The starting design was an 82-residue minibinder with two helices joined by a highly acidic stretch. Modelling found no reliable way to seat it on its target, a polyketide cyclase. Every structure described here, like every gain, loss or tie in binding, was computed rather than measured.

The target sequence, possibly a single domain of the protein, was: MAITFEHGIDLPHSPHEVFTLLDDYSKVPLWLKRCEGVAKQGTGPNKVGDKLRYAYNEAGRHGLMDGVITAYETDRHMAYRYFDKMMAVAVEFRMAPNGEGTRLTHRIEITPHSFMAKLMTPMFRMKLPRQTVQTMENVRALLARSSVVALSEAERQH

The starting binder sequence was: GDPELILELIEELKDFEFFYSFFEDFEEDIEEEIDDSSDDDDDDDEEEEIYIEKTVIEYMKIMMAVMYRRIMRKIIKAVRKR

Predicted starting complex, target first:
Amino acid sequence: MAITFEHGIDLPHSPHEVFTLLDDYSKVPLWLKRCEGVAKQGTGPNKVGDKLRYAYNEAGRHGLMDGVITAYETDRHMAYRYFDKMMAVAVEFRMAPNGEGTRLTHRIEITPHSFMAKLMTPMFRMKLPRQTVQTMENVRALLARSSVVALSEAERQH
Amino acid sequence: GDPELILELIEELKDFEFFYSFFEDFEEDIEEEIDDSSDDDDDDDEEEEIYIEKTVIEYMKIMMAVMYRRIMRKIIKAVRKR
């Protein structure tokens, strides 16, 4: 039994700018609440099948999930599957051009595995939409900040 | 009981503790939402959503208490079986 939510926003940034932010794992803690870090196991360009480690802090408790890249299309689409003994979480971002900007769509799917996680279903159904909307607003804010910094540096160079 | 059963039950208790911490964060978020909305009383859909949220919180409290008691009874029984 999977719990899903999808949310979309319009951004005044190109698909490349949006993709570049989301693909920078060092910045994930800046827009994803409770994330302590995301790390890729191995080197080289990201590709489907690359393994990730997701570290988080939930109410003072540290946790880890193993992950894998499940979709990777530069400037268009990225997806991941994270998992532990309690649940699996599929994370997806799609970027569609919208004039000079981007329609960013974010989808989350939670599949509880353990009996305890299945009992959490009502809470997941209520919490997931709020967290997804907040994540997307955090991404919007971070992109806006990054654009201001980039403009300032271009001005200094000329 | 045997040591493998006790270890399995301790892992079940650790899973419960993770579940409980996630619920505490959920309950805190809902309490903050209720405090913010209580000063603005011009949306009937918001009042119904708050009522549903409170009902879910109460359901989850009952389920967690039941699950905690079940886990602890199993552990006590397994320890005493020696």
């Amino acid at each position: 039994m999977a719990i899903t939510f999808e949310h979309g926003i319009d951004l005044p940034h190109s698909p490349h700018e949006v993709f570049t932010l989301l693909d920078d794992y060092s910045k994930v803690p800046l827009w994803l609440k409770r994330c302590e870090g995301v790390a890729k196991q191995g080197t080289g360009p990201n590709k489907v099948g690359d393994k990730l480690r997701y570290a988080y802090n939930e109410a003072g408790r540290h946790g880890l999930m193993d992950g894998v890249i499940t979709a990777y299309e530069t400037d268009r689409h990225m997806a991941y599957r994270y998992f532990d003994k309690m649940m699996a979480v599929a994370v997806e971002f799609r970027m569609a051009p919208n004039g000079e900007g981007t329609r960013l769509t974010h989808r989350i799917e939670i599949t509880p595995h353990s009996f305890m996680a299945k009992l959490m279903t009502p809470m997941f159904r209520m919490k997931l939409p709020r967290q997804t909307v907040q994540t997307m607003e955090n991404v919007r804010a971070l992109l806006a900040r990054s654009s201001v910094v980039a403009l300032s540096e271009a001005e200094r160079q000329h | 009981g045997d040591p493998e059963l006790i270890l399995e039950l301790i892992e079940e208790l650790k899973d419960f503790e993770f579940f409980y911490s996630f619920f505490e964060d959920f309950e805190e978020d809902i309490e903050e939402e209720i405090d913010d909305s209580s000063d603005d009383d011009d949306d009937d859909d918001e009042e119904e959503e708050i009522y549903i949220e409170k009902t879910v919180i109460e359901y989850m409290k009952i389920m967690m208490a039941v699950m905690y008691r079940r886990i602890m009874r199993k552990i006590i029984k397994a320890v005493r079986k020696r």

Each variant was made from the best design so far, called the template, and compared with it. All changes were in the binder.

The first variant changed glutamate 11 to tyrosine and phenylalanine 26 to tyrosine, and the predicted effect on affinity was detrimental. Both positions lay in the first helix. Neither template nor variant could be placed with confidence, so no contacts explained the loss, and the changes were dropped.

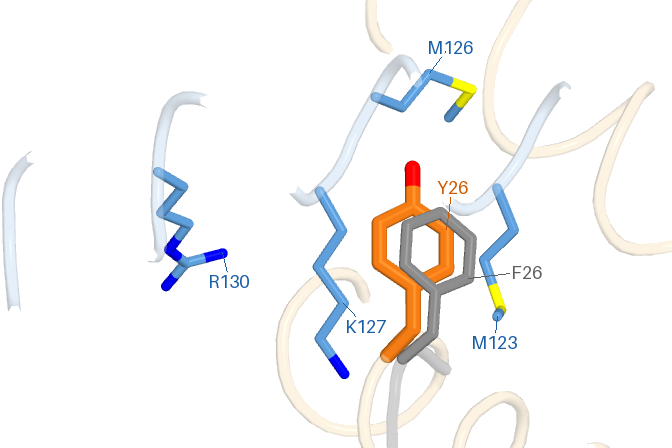
Phenylalanine 26 to tyrosine, with the old side chain in gray, the new one in orange, and target Met123, Met126, Lys127 and Arg130 in blue. The close-ups each come from a single predicted structure, whose polar contacts are dashed; some don't hold up in repeat predictions, and the text doesn't count them.

The effect of phenylalanine 26 to tyrosine with glutamate 33 to proline on computed binding was unfavorable. The binder again found no settled position. Proline lacks a backbone amide hydrogen and may have disturbed the first helix, but its share of the loss was not isolated.

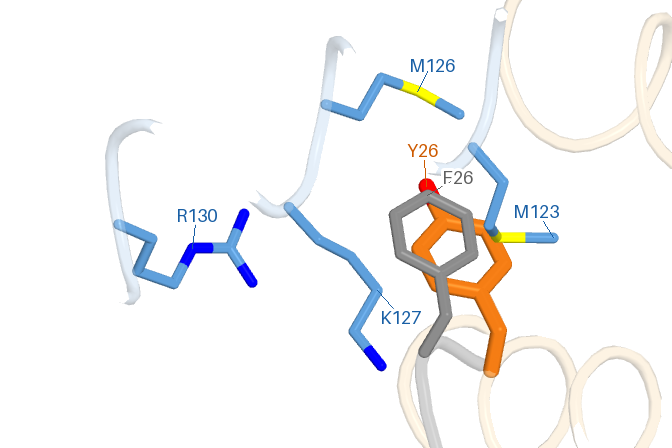
Phenylalanine 26 to tyrosine, beside target Met123, Met126, Lys127 and Arg130.

Binding was evaluated for methionine 67 to glutamine, which was predicted to help. The binder now took up a defined position, with Gln67, in the second helix, resting against target Phe115 and Met116. Glutamine is nearly as long as methionine but ends in a polar amide, which may suit the rim of a hydrophobic patch, although this contact alone hardly explained why the whole binder settled. The variant became the template.

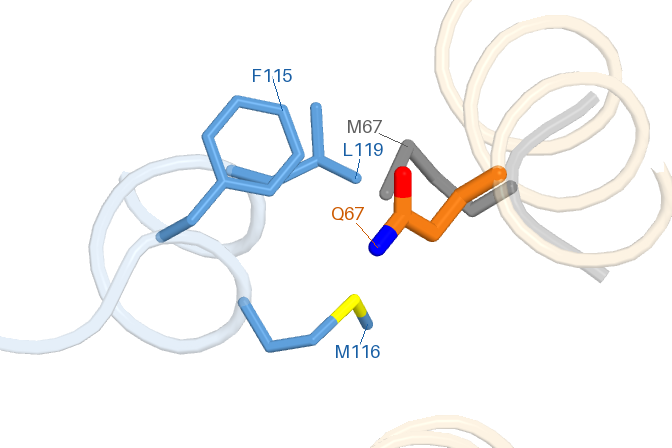
Methionine 67 to glutamine, with target Phe115, Met116 and Leu119.

As for the isoleucine 71 to phenylalanine variant, it was predicted to bind the target worse. Ile71, a turn further along the binder's second helix, had made no lasting target contact, yet with phenylalanine the placement became uncertain. No lost contact at this position accounted for that; the larger ring may have disturbed the binder's own packing.

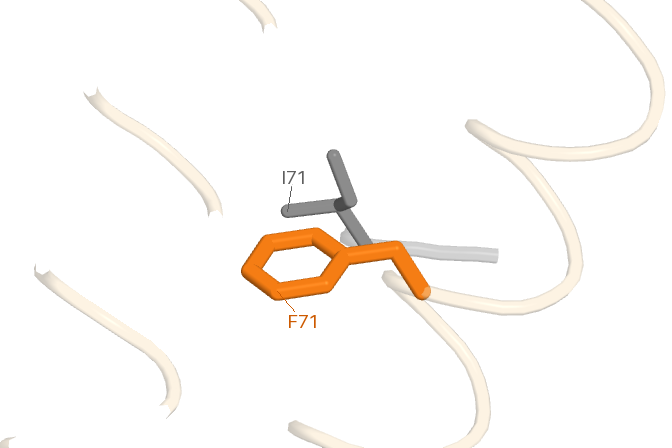
Isoleucine 71 to phenylalanine, with no target residue near enough to be drawn.

The glutamate 17 to glutamine variant, set against the template, was an equivalent binder in the model. Glu17, in the first helix, had formed a salt bridge with target Arg61, whereas the neutral amide only grazed it. The charge pair apparently added little, as is common where water competes for both partners. The template was retained.

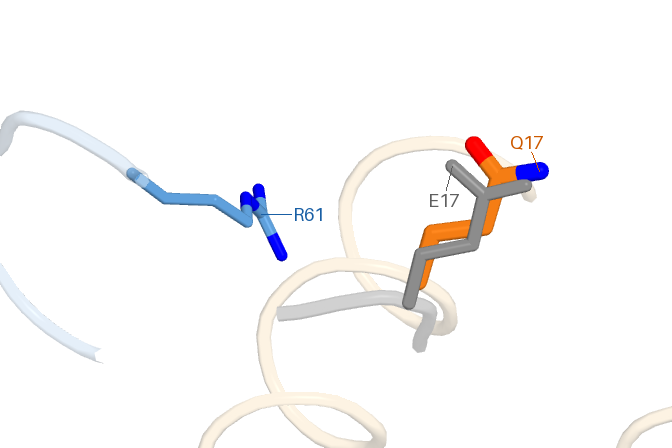
Glutamate 17 to glutamine, next to target Arg61.

For phenylalanine 19 to methionine, no real effect on affinity was expected. From the first helix, Phe19 had nestled among target Met86, Met87, Met116, Ala117 and Met120. Methionine gave up Met87 and Ala117 but reached target Phe124, while binder Asp29 gained a salt bridge with target Lys33. One hydrophobic side chain seemed able to stand in for another, and the change was not kept.

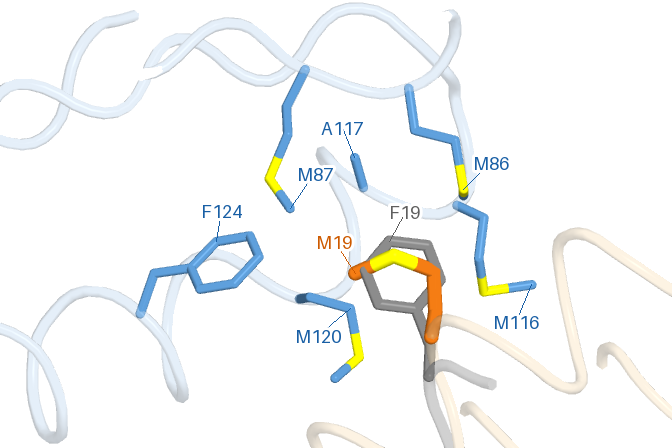
Phenylalanine 19 to methionine, among target Met86, Met87, Met116, Ala117, Met120 and Phe124.

The effect of glutamate 11 to aspartate with phenylalanine 19 to tyrosine on modelled binding was neutral. Position 11 lost its salt bridge with target Lys85. The tyrosine still lay against target Met86, Met116 and Met120, though no longer Met87 or Ala117. Methionine had preserved the same contacts, suggesting that these mattered most. Neither change was carried forward.

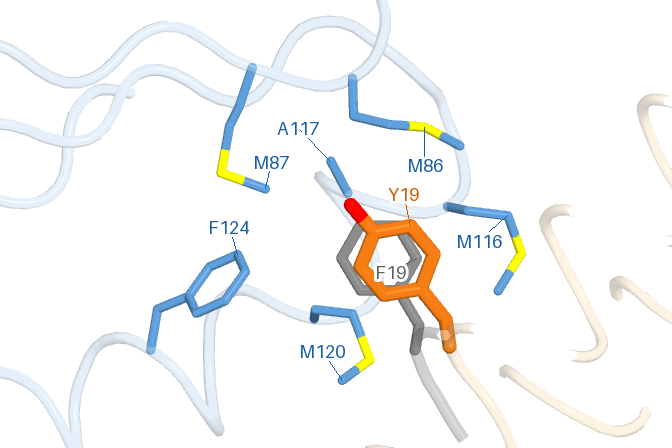
Phenylalanine 19 to tyrosine, among target Met86, Met87, Met116, Ala117, Met120 and Phe124.

Binding was then computed for glutamate 11 to aspartate alone, which neither helped nor hurt. This time the shorter acid kept the salt bridge with target Lys85. Since variants with and without that bridge fared alike, it was probably dispensable. Glu11 stayed in the template.

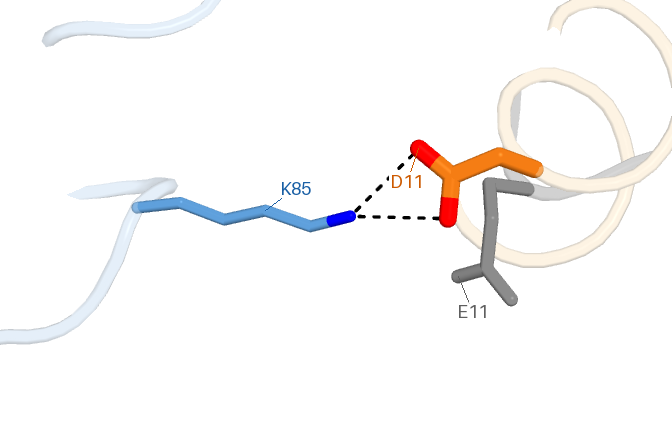
Glutamate 11 to aspartate, with target Lys85.

When phenylalanine 18 to leucine was combined with phenylalanine 19 to glutamate, the variant was predicted to bind far worse. Binder Phe18 had leaned on target Tyr56, Glu58 and Arg61, and Phe19 had occupied the methionine-rich patch; the variant had no dependable placement. Burying a carboxylate among nonpolar groups is costly and was a likely cause, though losing the ring at position 18 may also have contributed.

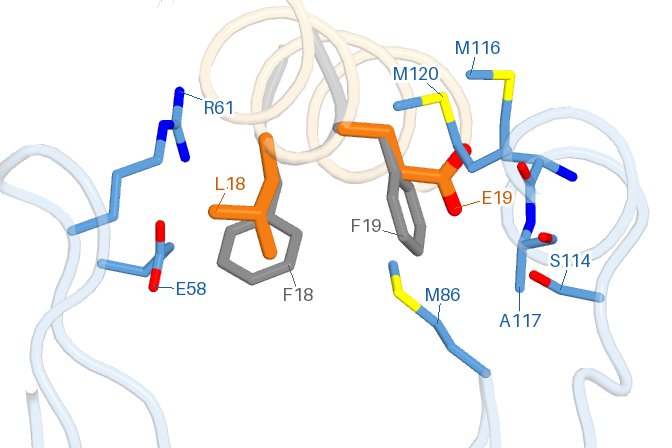
Phenylalanine 19 to glutamate and phenylalanine 18 to leucine, laid onto the earlier design's pose, with target Glu58, Arg61, Met86, Ser114, Met116, Ala117 and Met120.

The variant with methionine 60 to asparagine and glutamine 67 to methionine, set against the template, was a far weaker binder by prediction. In the second helix, Met60 had touched target Met120, Pro122 and Met123, and Gln67 had met target Phe115 and Met116. The defined arrangement was lost. The pair both undid the earlier gain and put a short polar residue against a nonpolar surface, so neither change could take sole blame.

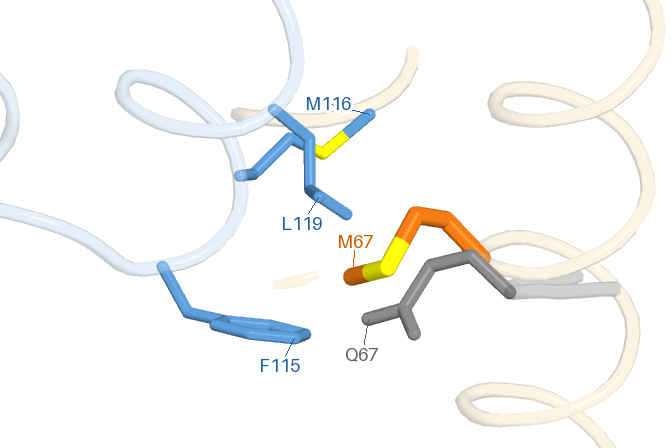
Glutamine 67 to methionine, with target Phe115, Met116 and Leu119.

For glutamate 17 to aspartate with phenylalanine 18 to asparagine, the expected effect on affinity was detrimental. The original residues had supplied the salt bridge to target Arg61 and the packing against target Tyr56, Glu58 and Arg61, and the variant could not be reliably positioned. Because the charge at position 17 had been expendable, the missing ring was the likelier cause.

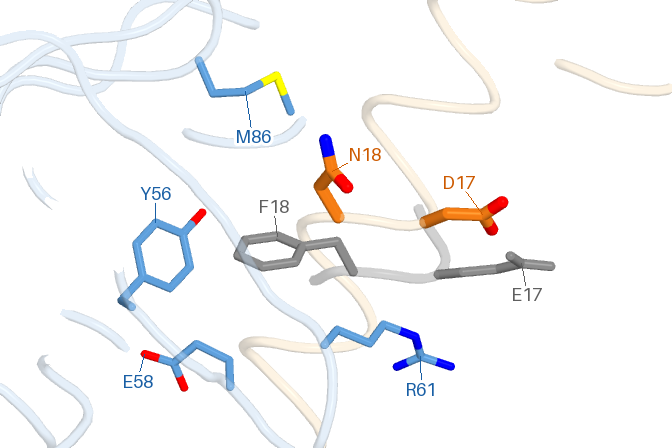
Phenylalanine 18 to asparagine and glutamate 17 to aspartate, with target Tyr56, Glu58, Arg61 and Met86.

The effect of phenylalanine 26 to tyrosine, now on its own, was detrimental to predicted binding. Binder Phe26 had rested on target Met123 and Met126, and one added hydroxyl left the complex ill defined. The ring's tip may have sat where a polar group would lose water without finding a partner. A substitution tolerated at position 19 thus did not transfer to position 26.

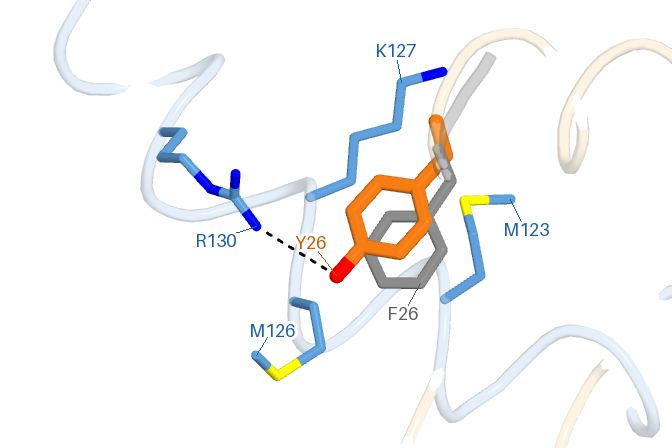
Phenylalanine 26 to tyrosine, shown with target Met123, Met126, Lys127 and Arg130.

Binding was evaluated for phenylalanine 19 to glutamine, which hurt it in the model. The packing around target Met86, Met116 and Met120 gave way to an uncertain placement. Glutamine resembles the tolerated methionine in size, so its polarity was the probable fault. Tyrosine had presumably escaped this penalty by retaining a broad nonpolar ring.

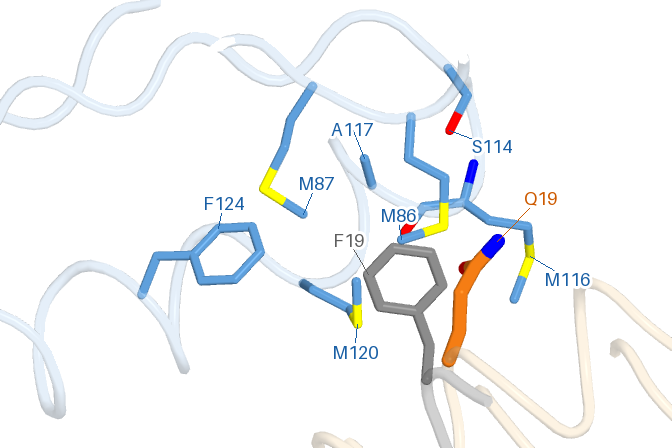
Phenylalanine 19 to glutamine, among target Met86, Met87, Ser114, Met116, Ala117, Met120 and Phe124.

As for serine 21 to asparagine with phenylalanine 26 to glutamine, that variant was computed to bind far worse. Ser21, in the first helix, had only brushed target Glu58, Ala59 and Arg61, whereas Phe26 had packed against target Met123 and Met126. No convincing arrangement remained. Loss of the hydrophobic ring was a plausible reason, though the asparagine was never tested alone. The template still carried only the change at position 67.

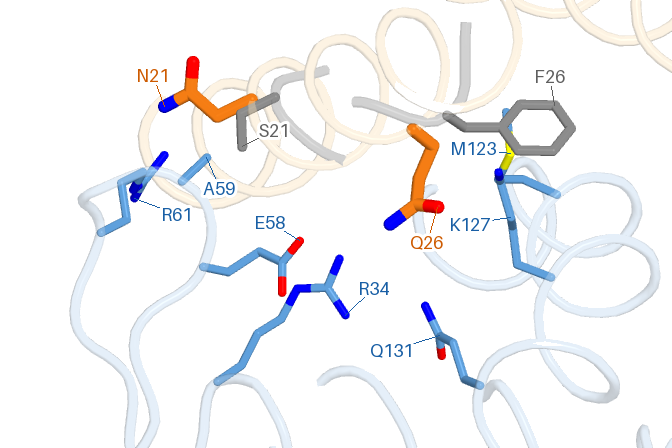
Phenylalanine 26 to glutamine and serine 21 to asparagine, with target Arg34, Glu58, Ala59, Arg61, Met123, Lys127 and Gln131.

The phenylalanine 22 to methionine variant, set against the template, was predicted to be a far stronger binder. Met22, in the first helix, kept the ring's contacts with target Glu58 and Met123 and added Phe124. Nearby, binder Phe19 also reached target Phe124, binder Phe23 met target Met123, and binder Ser21 formed a hydrogen bond to target Arg61. The slimmer, more flexible chain probably let the helix settle more closely. This variant became the template.

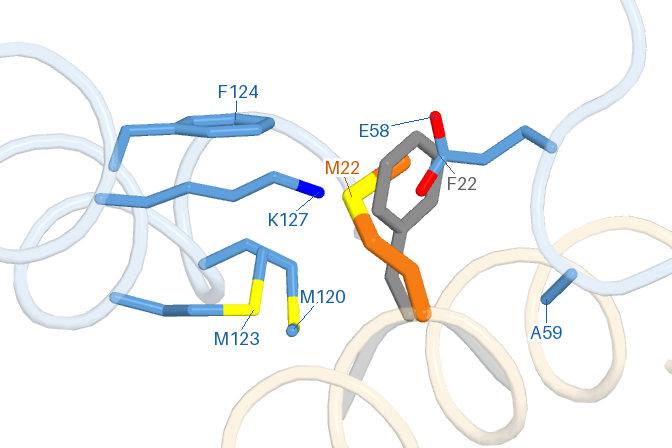
Phenylalanine 22 to methionine, with target Glu58, Ala59, Met120, Met123, Phe124 and Lys127.

For aspartate 15 to isoleucine, the computed effect on affinity was negligible. This first-helix position exchanged a salt bridge with target Lys85 for packing against target Met116, while binder Phe19 lost touch with target Phe124. Gains and losses appeared to cancel, and the change was not adopted.

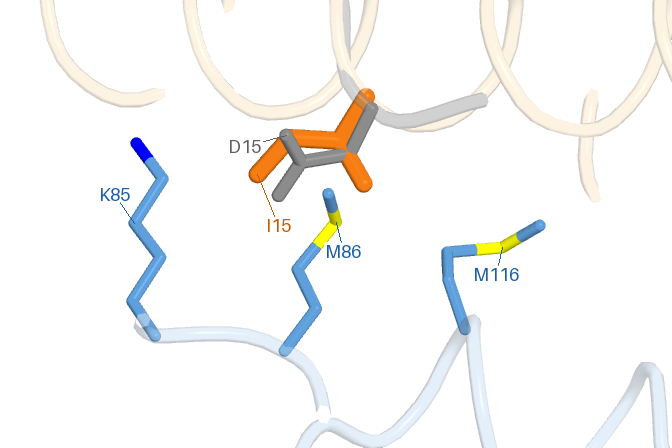
Aspartate 15 to isoleucine, with target Lys85, Met86 and Met116.

The effect of aspartate 15 to glutamate with phenylalanine 23 to tryptophan on predicted binding was favorable. In place of the bridge to target Lys85, the longer Glu15 lay against target Met86 and Met116 and hydrogen-bonded to Ser114. Binder Trp23, two turns along, kept target Met123 but lost Met120.

Elsewhere, binder Phe26 reached target Arg130, binder Val56 met target Pro122, and binder Tyr59 hydrogen-bonded to the backbone of target Leu119. Binder Met22 and Met60 parted from target Phe124 and Pro122, respectively. Both helices seemed to have adjusted their fit, and the credit could not be divided between the changes. Both entered the template.

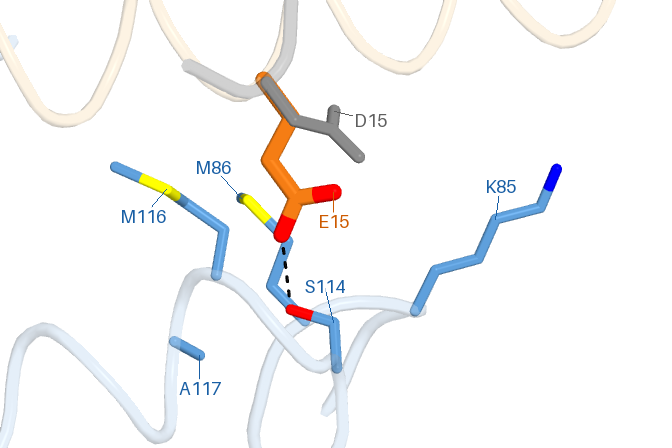
Aspartate 15 to glutamate, with target Lys85, Met86, Ser114, Met116 and Ala117.

Binding was evaluated for serine 21 to aspartate, which was predicted neither to help nor to hurt. The serine's hydrogen bond to target Arg61 was replaced by packing and a salt bridge, but binder Glu17 lost its backbone hydrogen bond to the same arginine. One polar interaction had apparently been traded for another, and serine was retained.

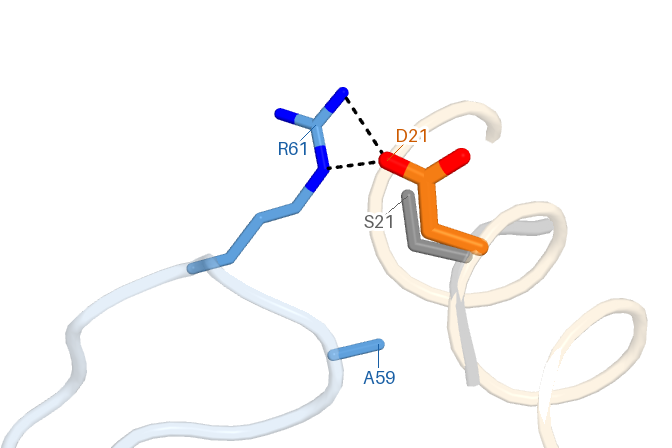
Serine 21 to aspartate, with target Ala59 and Arg61.

The best design overall combined methionine 67 to glutamine, phenylalanine 22 to methionine, aspartate 15 to glutamate and phenylalanine 23 to tryptophan. It had a confidently modelled interface and was predicted to bind far better than the starting design.

Its sequence was: GDPELILELIEELKEFEFFYSMWEDFEEDIEEEIDDSSDDDDDDDEEEEIYIEKTVIEYMKIMMAVQYRRIMRKIIKAVRKR

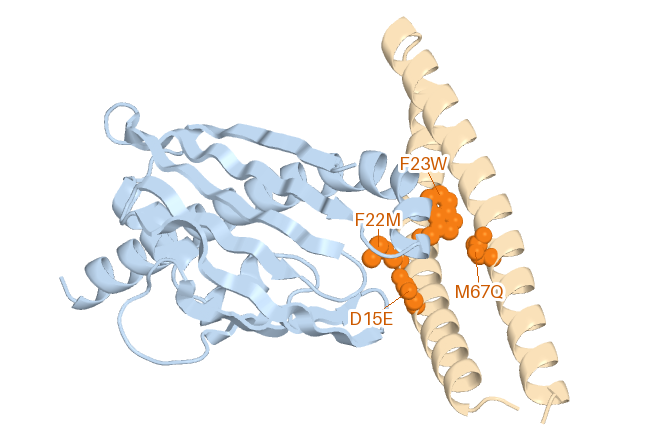
The whole final complex, with the target in pale blue, the binder in pale orange and the side chains that differ from the start as orange spheres.

The predictions favored a binder that covered the target's methionine-rich surface, formed largely by Met86, Met116, Met120, Met123 and Met126, with nonpolar side chains from both helices. On the binder's first helix they favored a large hydrophobic residue at position 19, where phenylalanine, methionine and tyrosine all served, flexible methionine over phenylalanine at 22, and phenylalanine at 26. The ring at 18 probably mattered too, although it was changed only alongside other residues. On the second helix, Val56, Tyr59, Met60, Met63 and Met64 completed the cover, and glutamine was preferred to methionine at 67. Glutamate at 15 and tryptophan at 23 were favored as a pair.

Binder acids paired with target Arg34, Arg61 and Arg130, but making or breaking salt bridges to target Arg61 or Lys85 generally did little to predicted affinity. What the predictions argued against was glutamine or a charge at binder position 19, even an added hydroxyl at 26, a bulky ring at 71 and, less certainly, short polar side chains at 18 and 60.